# Side-chain requirements for a minibinder against CcdB

The binding site on CcdB, a toxin from Enterobacteriaceae, poses a problem of mixed chemistry. Aliphatic side chains lie among histidines, arginines and the backbone groups of loops, so a binder has to cover nonpolar surface while satisfying the polar groups it shields from water.

Target sequence: MEQYCAYENTGSGKKVFPYLINLQHPVANVLKHILVAPVIEQNQLPDTQPPTKICPVITIAGQTYIVMTHMMAGLPQKELGKRVADLTADRAALRDAIAFLINGY

Starting sequence of the 65-residue minibinder: MEEDVKELLEALRREGHPDLAEEVKRVYYEKKAMYEGMGYSPEEVARRVAADLQALVLMTLPDSN

Here is the predicted structure of the unmutated complex.
């Protein structure tokens, strides 16, 4: 599993959250859970958009998704399927969102 | 402490981050006690603690590339 890549969600939430972003630092790969953030299609949030600083906007295969950083969780590796995107270009936005969630700035 | 968390502490020490390893150990016990006090099952406590440790490591160490 590559850090800052998106993977298919093979778990129970895949209809709403089709992809999971691997956020896990490689030193933590010894843990049995992988730290991920789910993404949701922008059009699945009909009313209020979440703040983009906390929930960055990304593109996978030409479609716009929102990273639900506040739903970051540890999942068993088997719940991640095929790699579908390399999001290393979005690394700074992803790290900033996590930092803001943890520290409040 | 779970065996995989012990392996994380050892990996951090080997890679030259002994202060972070001690912080991870402190946070492990703090968060474990907190989630247990909130009534979470042992499985949910372990999962939530691991995520908190992973986030701490992620934010403390520089990007690997």
């Amino acid at each position: 599993m590559e850090q800052y890549c998106a993977y298919e969600n093979t778990g129970s939430g895949k209809k709403v959250f089709p992809y999971l972003i691997n956020l896990q630092h490689p030193v933590a790969n010894v843990l049995k859970h992988i730290l991920v953030a789910p993404v949701i299609e922008q059009n699945q949030l009909p009313d209020t958009q979440p703040p983009t600083k906390i929930c960055p906007v990304i593109t996978i295969a030409g479609q716009t998704y929102i990273v639900m950083t506040h739903m970051m969780a540890g999942l068993p590796q088997k719940e991640l399927g095929k790699r579908v995107a390399d999001l290393t270009a979005d690394r700074a936005a992803l790290r900033d969102a996590i930092a803001f969630l943890i520290n409040g700035y | 402490m779970e065996e995989d968390v012990k392996e994380l502490l050892e990996a951090l020490r080997r890679e030259g981050h002994p202060d972070l390893a001690e912080e991870v150990k402190r946070v492990y016990y703090e968060k474990k006690a907190m989630y247990e006090g909130m009534g979470y099952s042992p499985e949910e406590v372990a999962r939530r603690v691991a995520a908190d440790l992973q986030a701490l490591v992620l934010m403390t160490l520089p990007d690997s590339n």

In the starting design, binder helix 1 lies along the target loop from Val27 to Lys32. Helix 3 reaches from target Gln24 and Leu35 to the helix bearing Arg95, and the binder's tail meets target Tyr4, His25, Pro26, Arg91 and Arg95. Each candidate adds one or two substitutions to the best design so far. All structures and effects on binding are computed, not measured.

## Helices 1 and 3

The candidate p.Arg47Asn ranks worse than the starting design. Binder Arg47, in helix 3, grazes target His33, Ala73 and Gly74, whereas the shorter asparagine stays near His33 alone. Lost reach or charge may matter, but such faint contacts explain little.

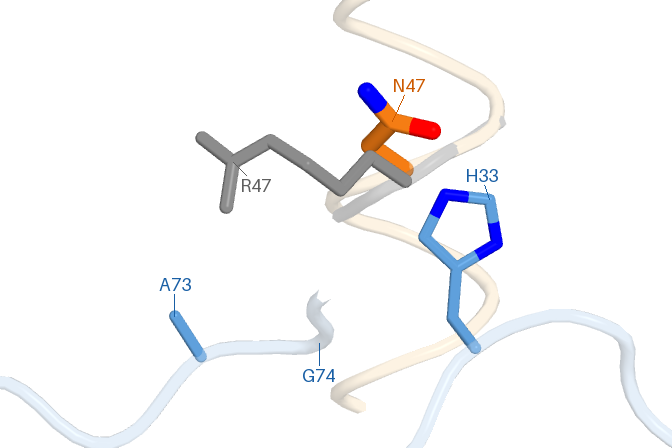
The binder substitution p.Arg47Asn, with the old side chain in gray, the new one in orange and target His33, Ala73 and Gly74 in blue. Each close-up shows one of several predicted models, with close polar atoms joined by dashes; the text counts only contacts that most of the models share.

With p.Glu15Leu/p.Ala51Ile, predicted binding is reduced. Originally, binder Glu15 in helix 1 just reaches target Val27, and binder Ala51 in helix 3 lies lightly against target Leu35, Ala73 and Gly74. The candidate cannot be placed reliably on CcdB. A branched isoleucine may crowd the interface, although its effect cannot be separated from that of the leucine.

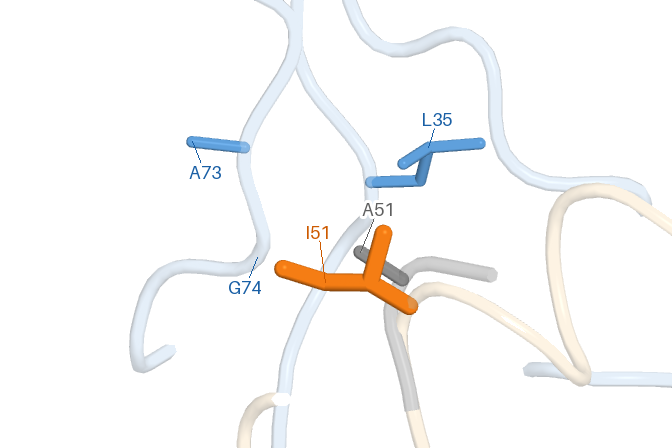
Binder p.Ala51Ile beside target Leu35, Ala73 and Gly74.

The pair p.Asp4Leu/p.Leu58Asp ranks far lower. In the starting design, binder Asp4 rests against target Leu31 and hydrogen-bonds to the Lys32 backbone, while binder Leu58 meets target Leu23 and bonds through its own backbone to Arg95. No dependable binding mode emerges after the change. Either substitution could be costly, since one removes a hydrogen-bonding side chain and the other puts a charge at a hydrophobic contact.

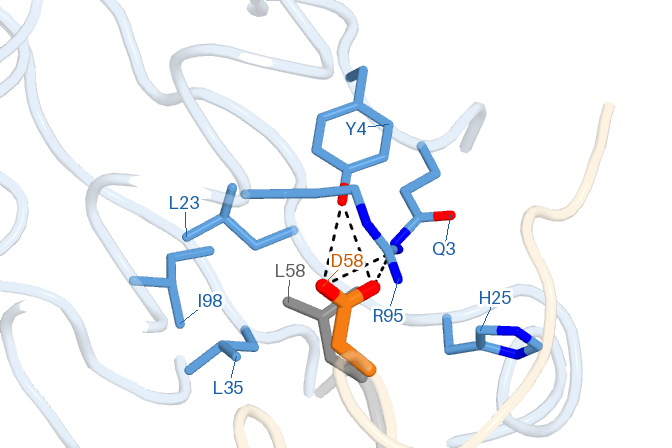
Binder p.Leu58Asp among target residues including Leu23, His25, Arg95 and Ile98.

Alone, p.Asp4Ala ranks worse, and the binder's placement is again uncertain. Alanine suits a helix, but its methyl group cannot hydrogen-bond to the backbone of target Lys32 and offers less surface to Leu31. This suggests that the aspartate helps fix the start of helix 1 against the target loop.

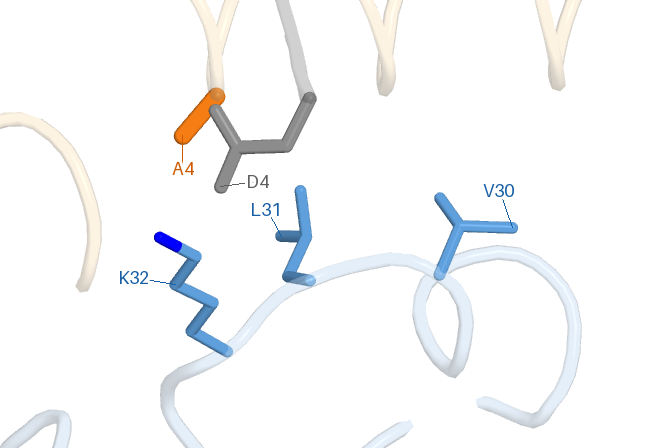
Binder p.Asp4Ala next to target Val30, Leu31 and Lys32.

For p.Glu15Phe, predicted binding is reduced. The binder's glutamate only brushes target Val27, and phenylalanine finds no lasting contact with CcdB. The substitution probably leaves a hydrophobic ring exposed where a charged group was well solvated.

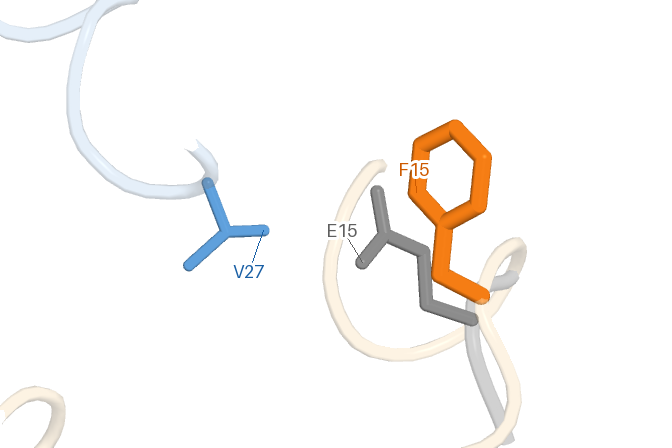
Binder p.Glu15Phe with target Val27.

The candidate p.Arg47Tyr ranks lower. Tyrosine settles against target His33, which arginine only skims along with Ala73 and Gly74. The closer contact does not explain the result. Since asparagine also ranks lower here, the binder may benefit from arginine's charge or flexible length.

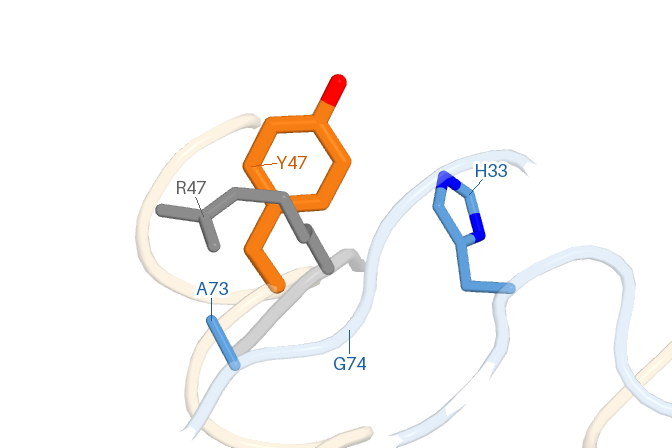
Binder p.Arg47Tyr facing target His33, Ala73 and Gly74.

With p.Asp4Met/p.Ala55Asp, predicted binding is greatly reduced, and the model yields no trustworthy arrangement of the complex. Methionine cannot reproduce the aspartate's bond to the backbone of target Lys32. Binder Ala55, in helix 3, borders target Leu35, Met72 and Ile102, where a carboxylate would probably shed water without finding a polar partner. Both changes may contribute.

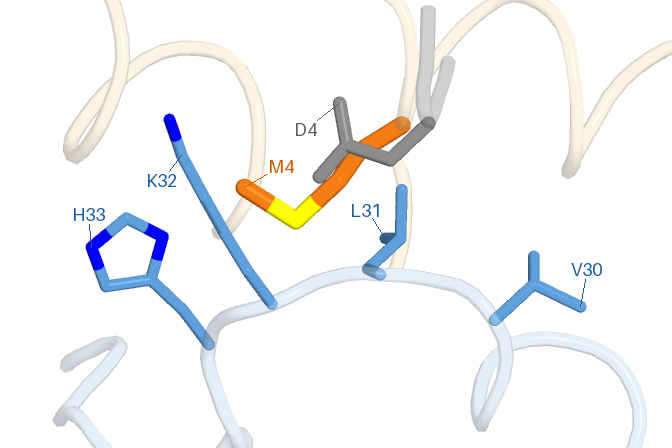
Binder p.Asp4Met, laid onto the earlier design's pose, with target Val30, Leu31, Lys32 and His33.

## The surface around target Gln24 and His25

The substitution p.Ser64Leu leaves predicted binding essentially unchanged. In the binder's tail, serine touches target Pro26, and leucine extends this contact to His25. Elsewhere, binder Ala50 meets target His33, and binder Gln54 gains a hydrogen bond to the backbone of target Leu35. These additions bring no net advantage, and the starting design is retained.

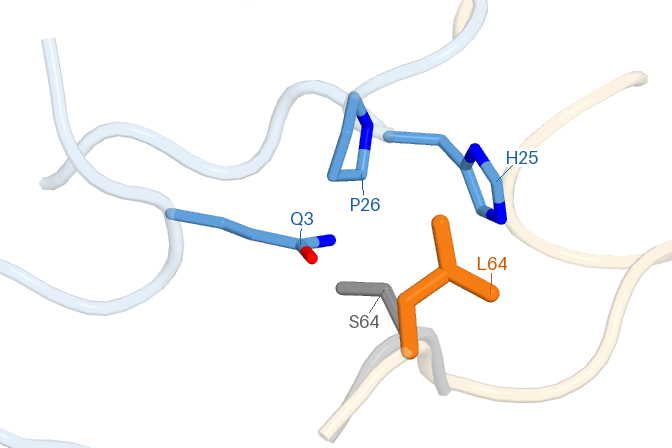
Binder p.Ser64Leu near target Gln3, His25 and Pro26.

The combination p.Arg47Tyr/p.Leu58Val ranks worse. Binder Tyr47 now lies against target Gly74 and hydrogen-bonds to its backbone. Binder Val58 exchanges leucine's contact with target Leu23 for Gln24 and His25, keeping the backbone bond to Arg95. Binder Ala55 gains contact with target Met72, while binder Met59 loses target Ile98. Because the tyrosine already ranks lower alone, the effect of valine is unresolved.

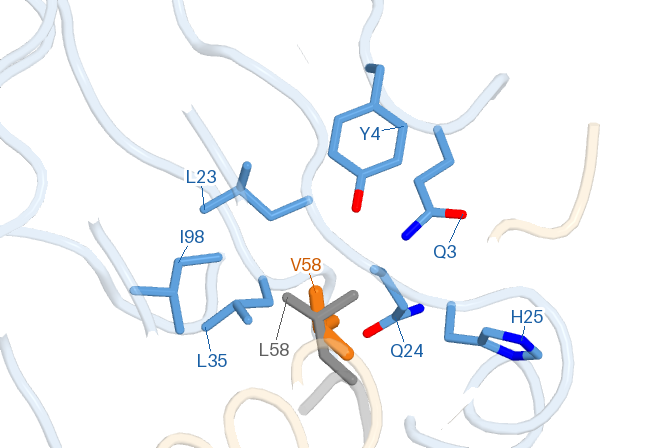
Binder p.Leu58Val among target residues including Leu23, Gln24, His25 and Ile98.

With p.Gln54Asn/p.Leu58Ala, predicted binding is improved. In helix 3, binder Asn54 preserves glutamine's hydrogen bond to target Gln24 and its contacts with Leu31 and Leu35. It also packs against target Gln24, but gives up the bond to the His33 backbone. Binder Ala58 only grazes its surroundings, losing leucine's packing with target Leu23 and the backbone bond to Arg95. Binder Ala55 now meets target Met72, while binder Asp63 loses its hydrogen bond to target Tyr4 and its packing against Arg95.

Smaller side chains may let helix 3 sit more comfortably, although neither substitution can be credited alone. Both are carried forward in the best design so far.

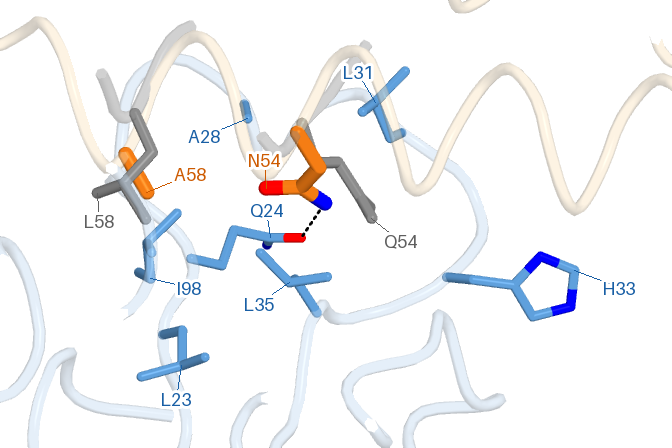
Binder p.Gln54Asn/p.Leu58Ala with target residues including Leu23, Gln24, Leu31 and Leu35.

On this background, p.Glu7Lys/p.Ala58Glu ranks far worse. Binder Lys7, in helix 1, keeps glutamate's contact with target Val30. Unlike alanine, binder Glu58 hydrogen-bonds to target Gln3 and Tyr4, lies against Tyr4, and engages Arg95 through a salt bridge and a backbone bond. Binder Arg47 also bonds to the backbone of target Gly74. However, binder Asn54 loses target Leu31, and binder Ala55 loses target Met72. The new polar bonds may not repay desolvation and disturbed packing, though the charge reversal at position 7 could also be responsible.

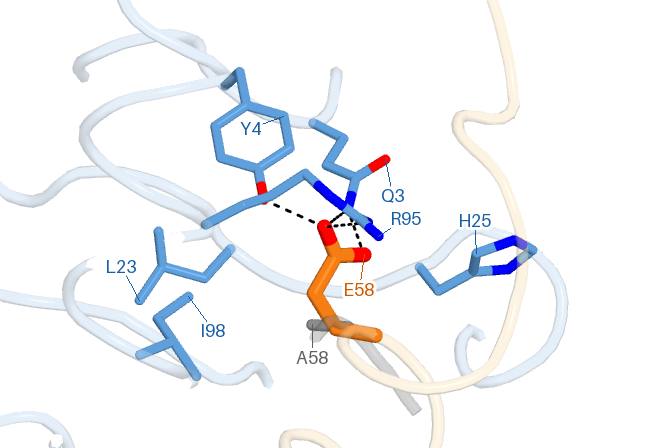
Binder p.Ala58Glu among target residues including Gln3, Tyr4 and Arg95.

For p.Asn54Trp, predicted binding is sharply reduced. The binder's asparagine fits against target Gln24, Leu31 and Leu35, whereas the tryptophan candidate has no well-defined position on CcdB. Since glutamine and asparagine are both accommodated, the indole is probably too bulky, and it lacks the amide that bonds to target Gln24.

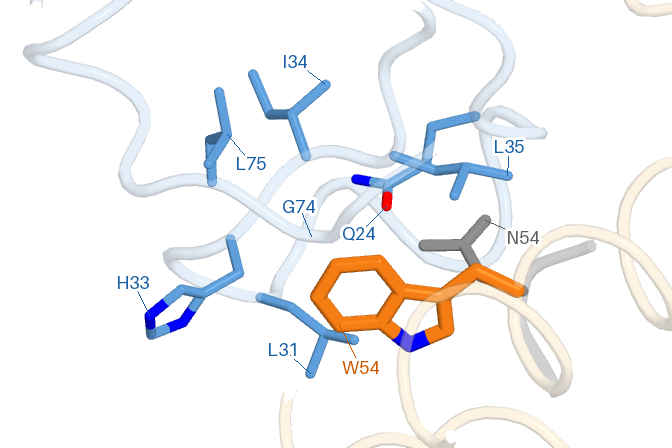
Binder p.Asn54Trp with target residues including Gln24, Leu31, His33 and Leu35.

## The binder's tail and the helices beside it

The candidate p.Val5Ala/p.Leu61Tyr ranks far lower than the best design so far. Binder position 5 only brushes target Leu31 with either side chain. In the tail, Tyr61 keeps leucine's contact with target His25 and adds Val27, and the backbones of binder residues 59 and 61 gain bonds to target Arg95. Hydrogen bonds are lost, however, from binder Asp4 to target Lys32 and from the binder Pro62 backbone to target His25. The larger ring may displace the binder, or alanine may weaken the support of helix 1.

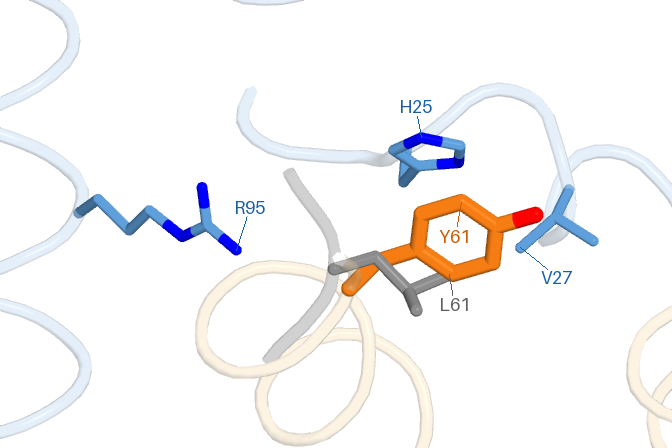
Binder p.Leu61Tyr beside target His25, Val27 and Arg95.

The single substitution p.Asp63Pro ranks higher. Binder Asp63 rests against target Arg91 and forms salt bridges with Arg91 and Arg95. Proline gives up the bridges and packs against target Tyr4 and both arginines, while the backbones of binder Met59, Thr60 and Leu61 gain hydrogen bonds to target Arg95. Its ring restricts backbone rotation and may hold the tail in a shape that presents carbonyl groups to the arginine. Pro63 joins Asn54 and Ala58 in the best design so far.

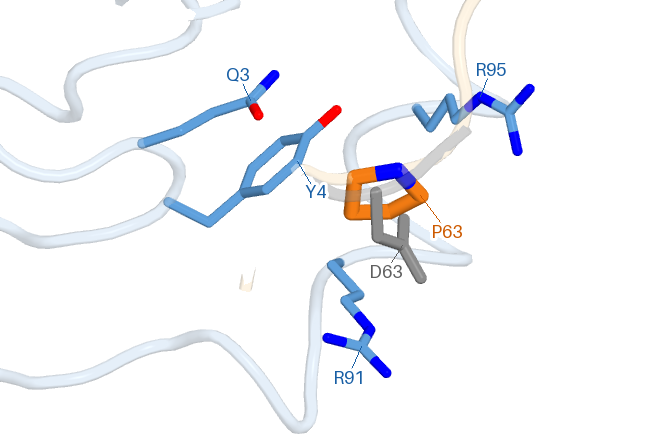
Binder p.Asp63Pro with target Gln3, Tyr4, Arg91 and Arg95.

When p.Asp4Glu/p.Ala11Tyr is added, predicted binding is greatly reduced, and no reliable complex is obtained. Glutamate retains the charge of binder Asp4, but its extra methylene may spoil the fit to target Leu31 and the Lys32 backbone. Tyrosine may be too large for binder position 11, where alanine just reaches target Val27. The two explanations cannot be distinguished.

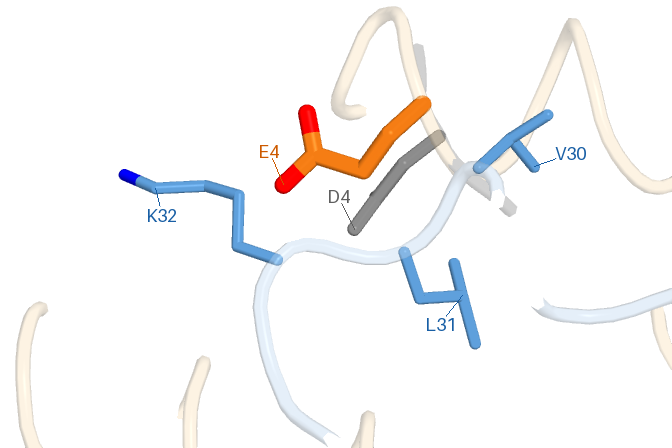
Binder p.Asp4Glu next to target Val30, Leu31 and Lys32.

The pair p.Leu8Trp/p.Met59Ile ranks worse. Binder Leu8 covers target Val27, Ala28 and Leu31, whereas tryptophan bonds to the Val27 backbone and lies against Ala28, Val30 and Leu31. Binder Ile59 keeps methionine's backbone bond to target Arg95 and its contacts with Ile98 and Ala99, but loses Ile102.

Elsewhere, binder Ala55 picks up target Ile102, binder Leu61 meets target Val27, and the binder Ala58 backbone bonds to target Arg95. Against these gains, binder Asp4 releases target Leu31 and Lys32, and binder Arg47 loses its packing with target His33. The indole may dislodge the start of helix 1, although isoleucine's shorter reach could also count.

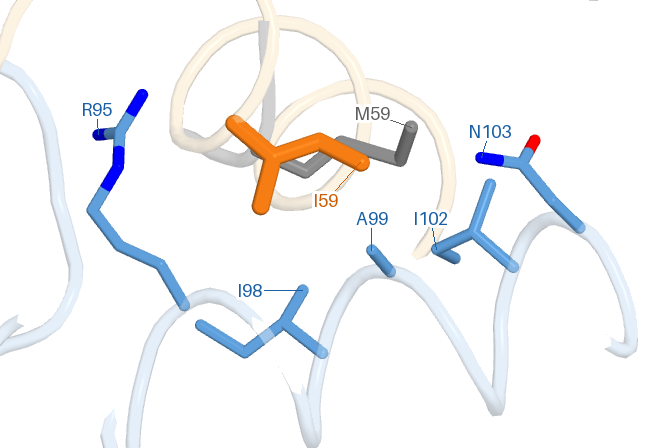
Binder p.Met59Ile facing target Arg95, Ile98, Ala99, Ile102 and Asn103.

## The interface as a whole

The best design overall carries p.Gln54Asn/p.Leu58Ala/p.Asp63Pro. It ranks far better than the starting design, and its interface is predicted with confidence.

Final sequence: MEEDVKELLEALRREGHPDLAEEVKRVYYEKKAMYEGMGYSPEEVARRVAADLNALVAMTLPPSN

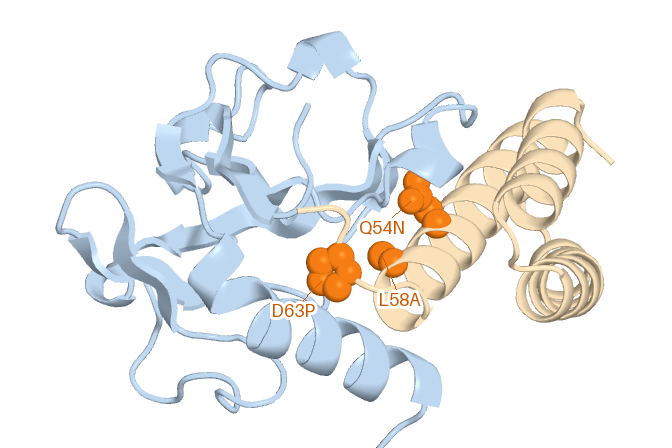
The final complex, with CcdB in pale blue, the binder in pale orange and the side chains that differ from the start as orange spheres.

Along the target loop from Val27 to Lys32, the predictions favor keeping binder Asp4 for its hydrogen bond to the target backbone, with Glu7, Leu8 and Leu12 supplying packing. In helix 3, they favor arginine at position 47 and a compact amide at 54, facing target Gln24, together with alanine at 58. Binder Ala55 suits the space beside target Met72, and the flexible, nonpolar Met59 covers target Ile98, Ala99 and Ile102. In the tail, they favor retaining Leu61 against target His25 and placing proline at 63, with the nearby backbone available to target Arg95. Position 64 accepts serine or leucine.

The predictions disfavor replacing binder Asp4 or Arg47, placing tryptophan at 54, and making position 15 hydrophobic. Less certainly, because the evidence comes from paired substitutions, they disfavor acidic side chains at 55 or 58 and added bulk at 8, 11, 51 or 61. On this surface, added contacts do not by themselves improve predicted binding, which appears to depend more on a compact fit that preserves hydrogen bonds involving the backbone.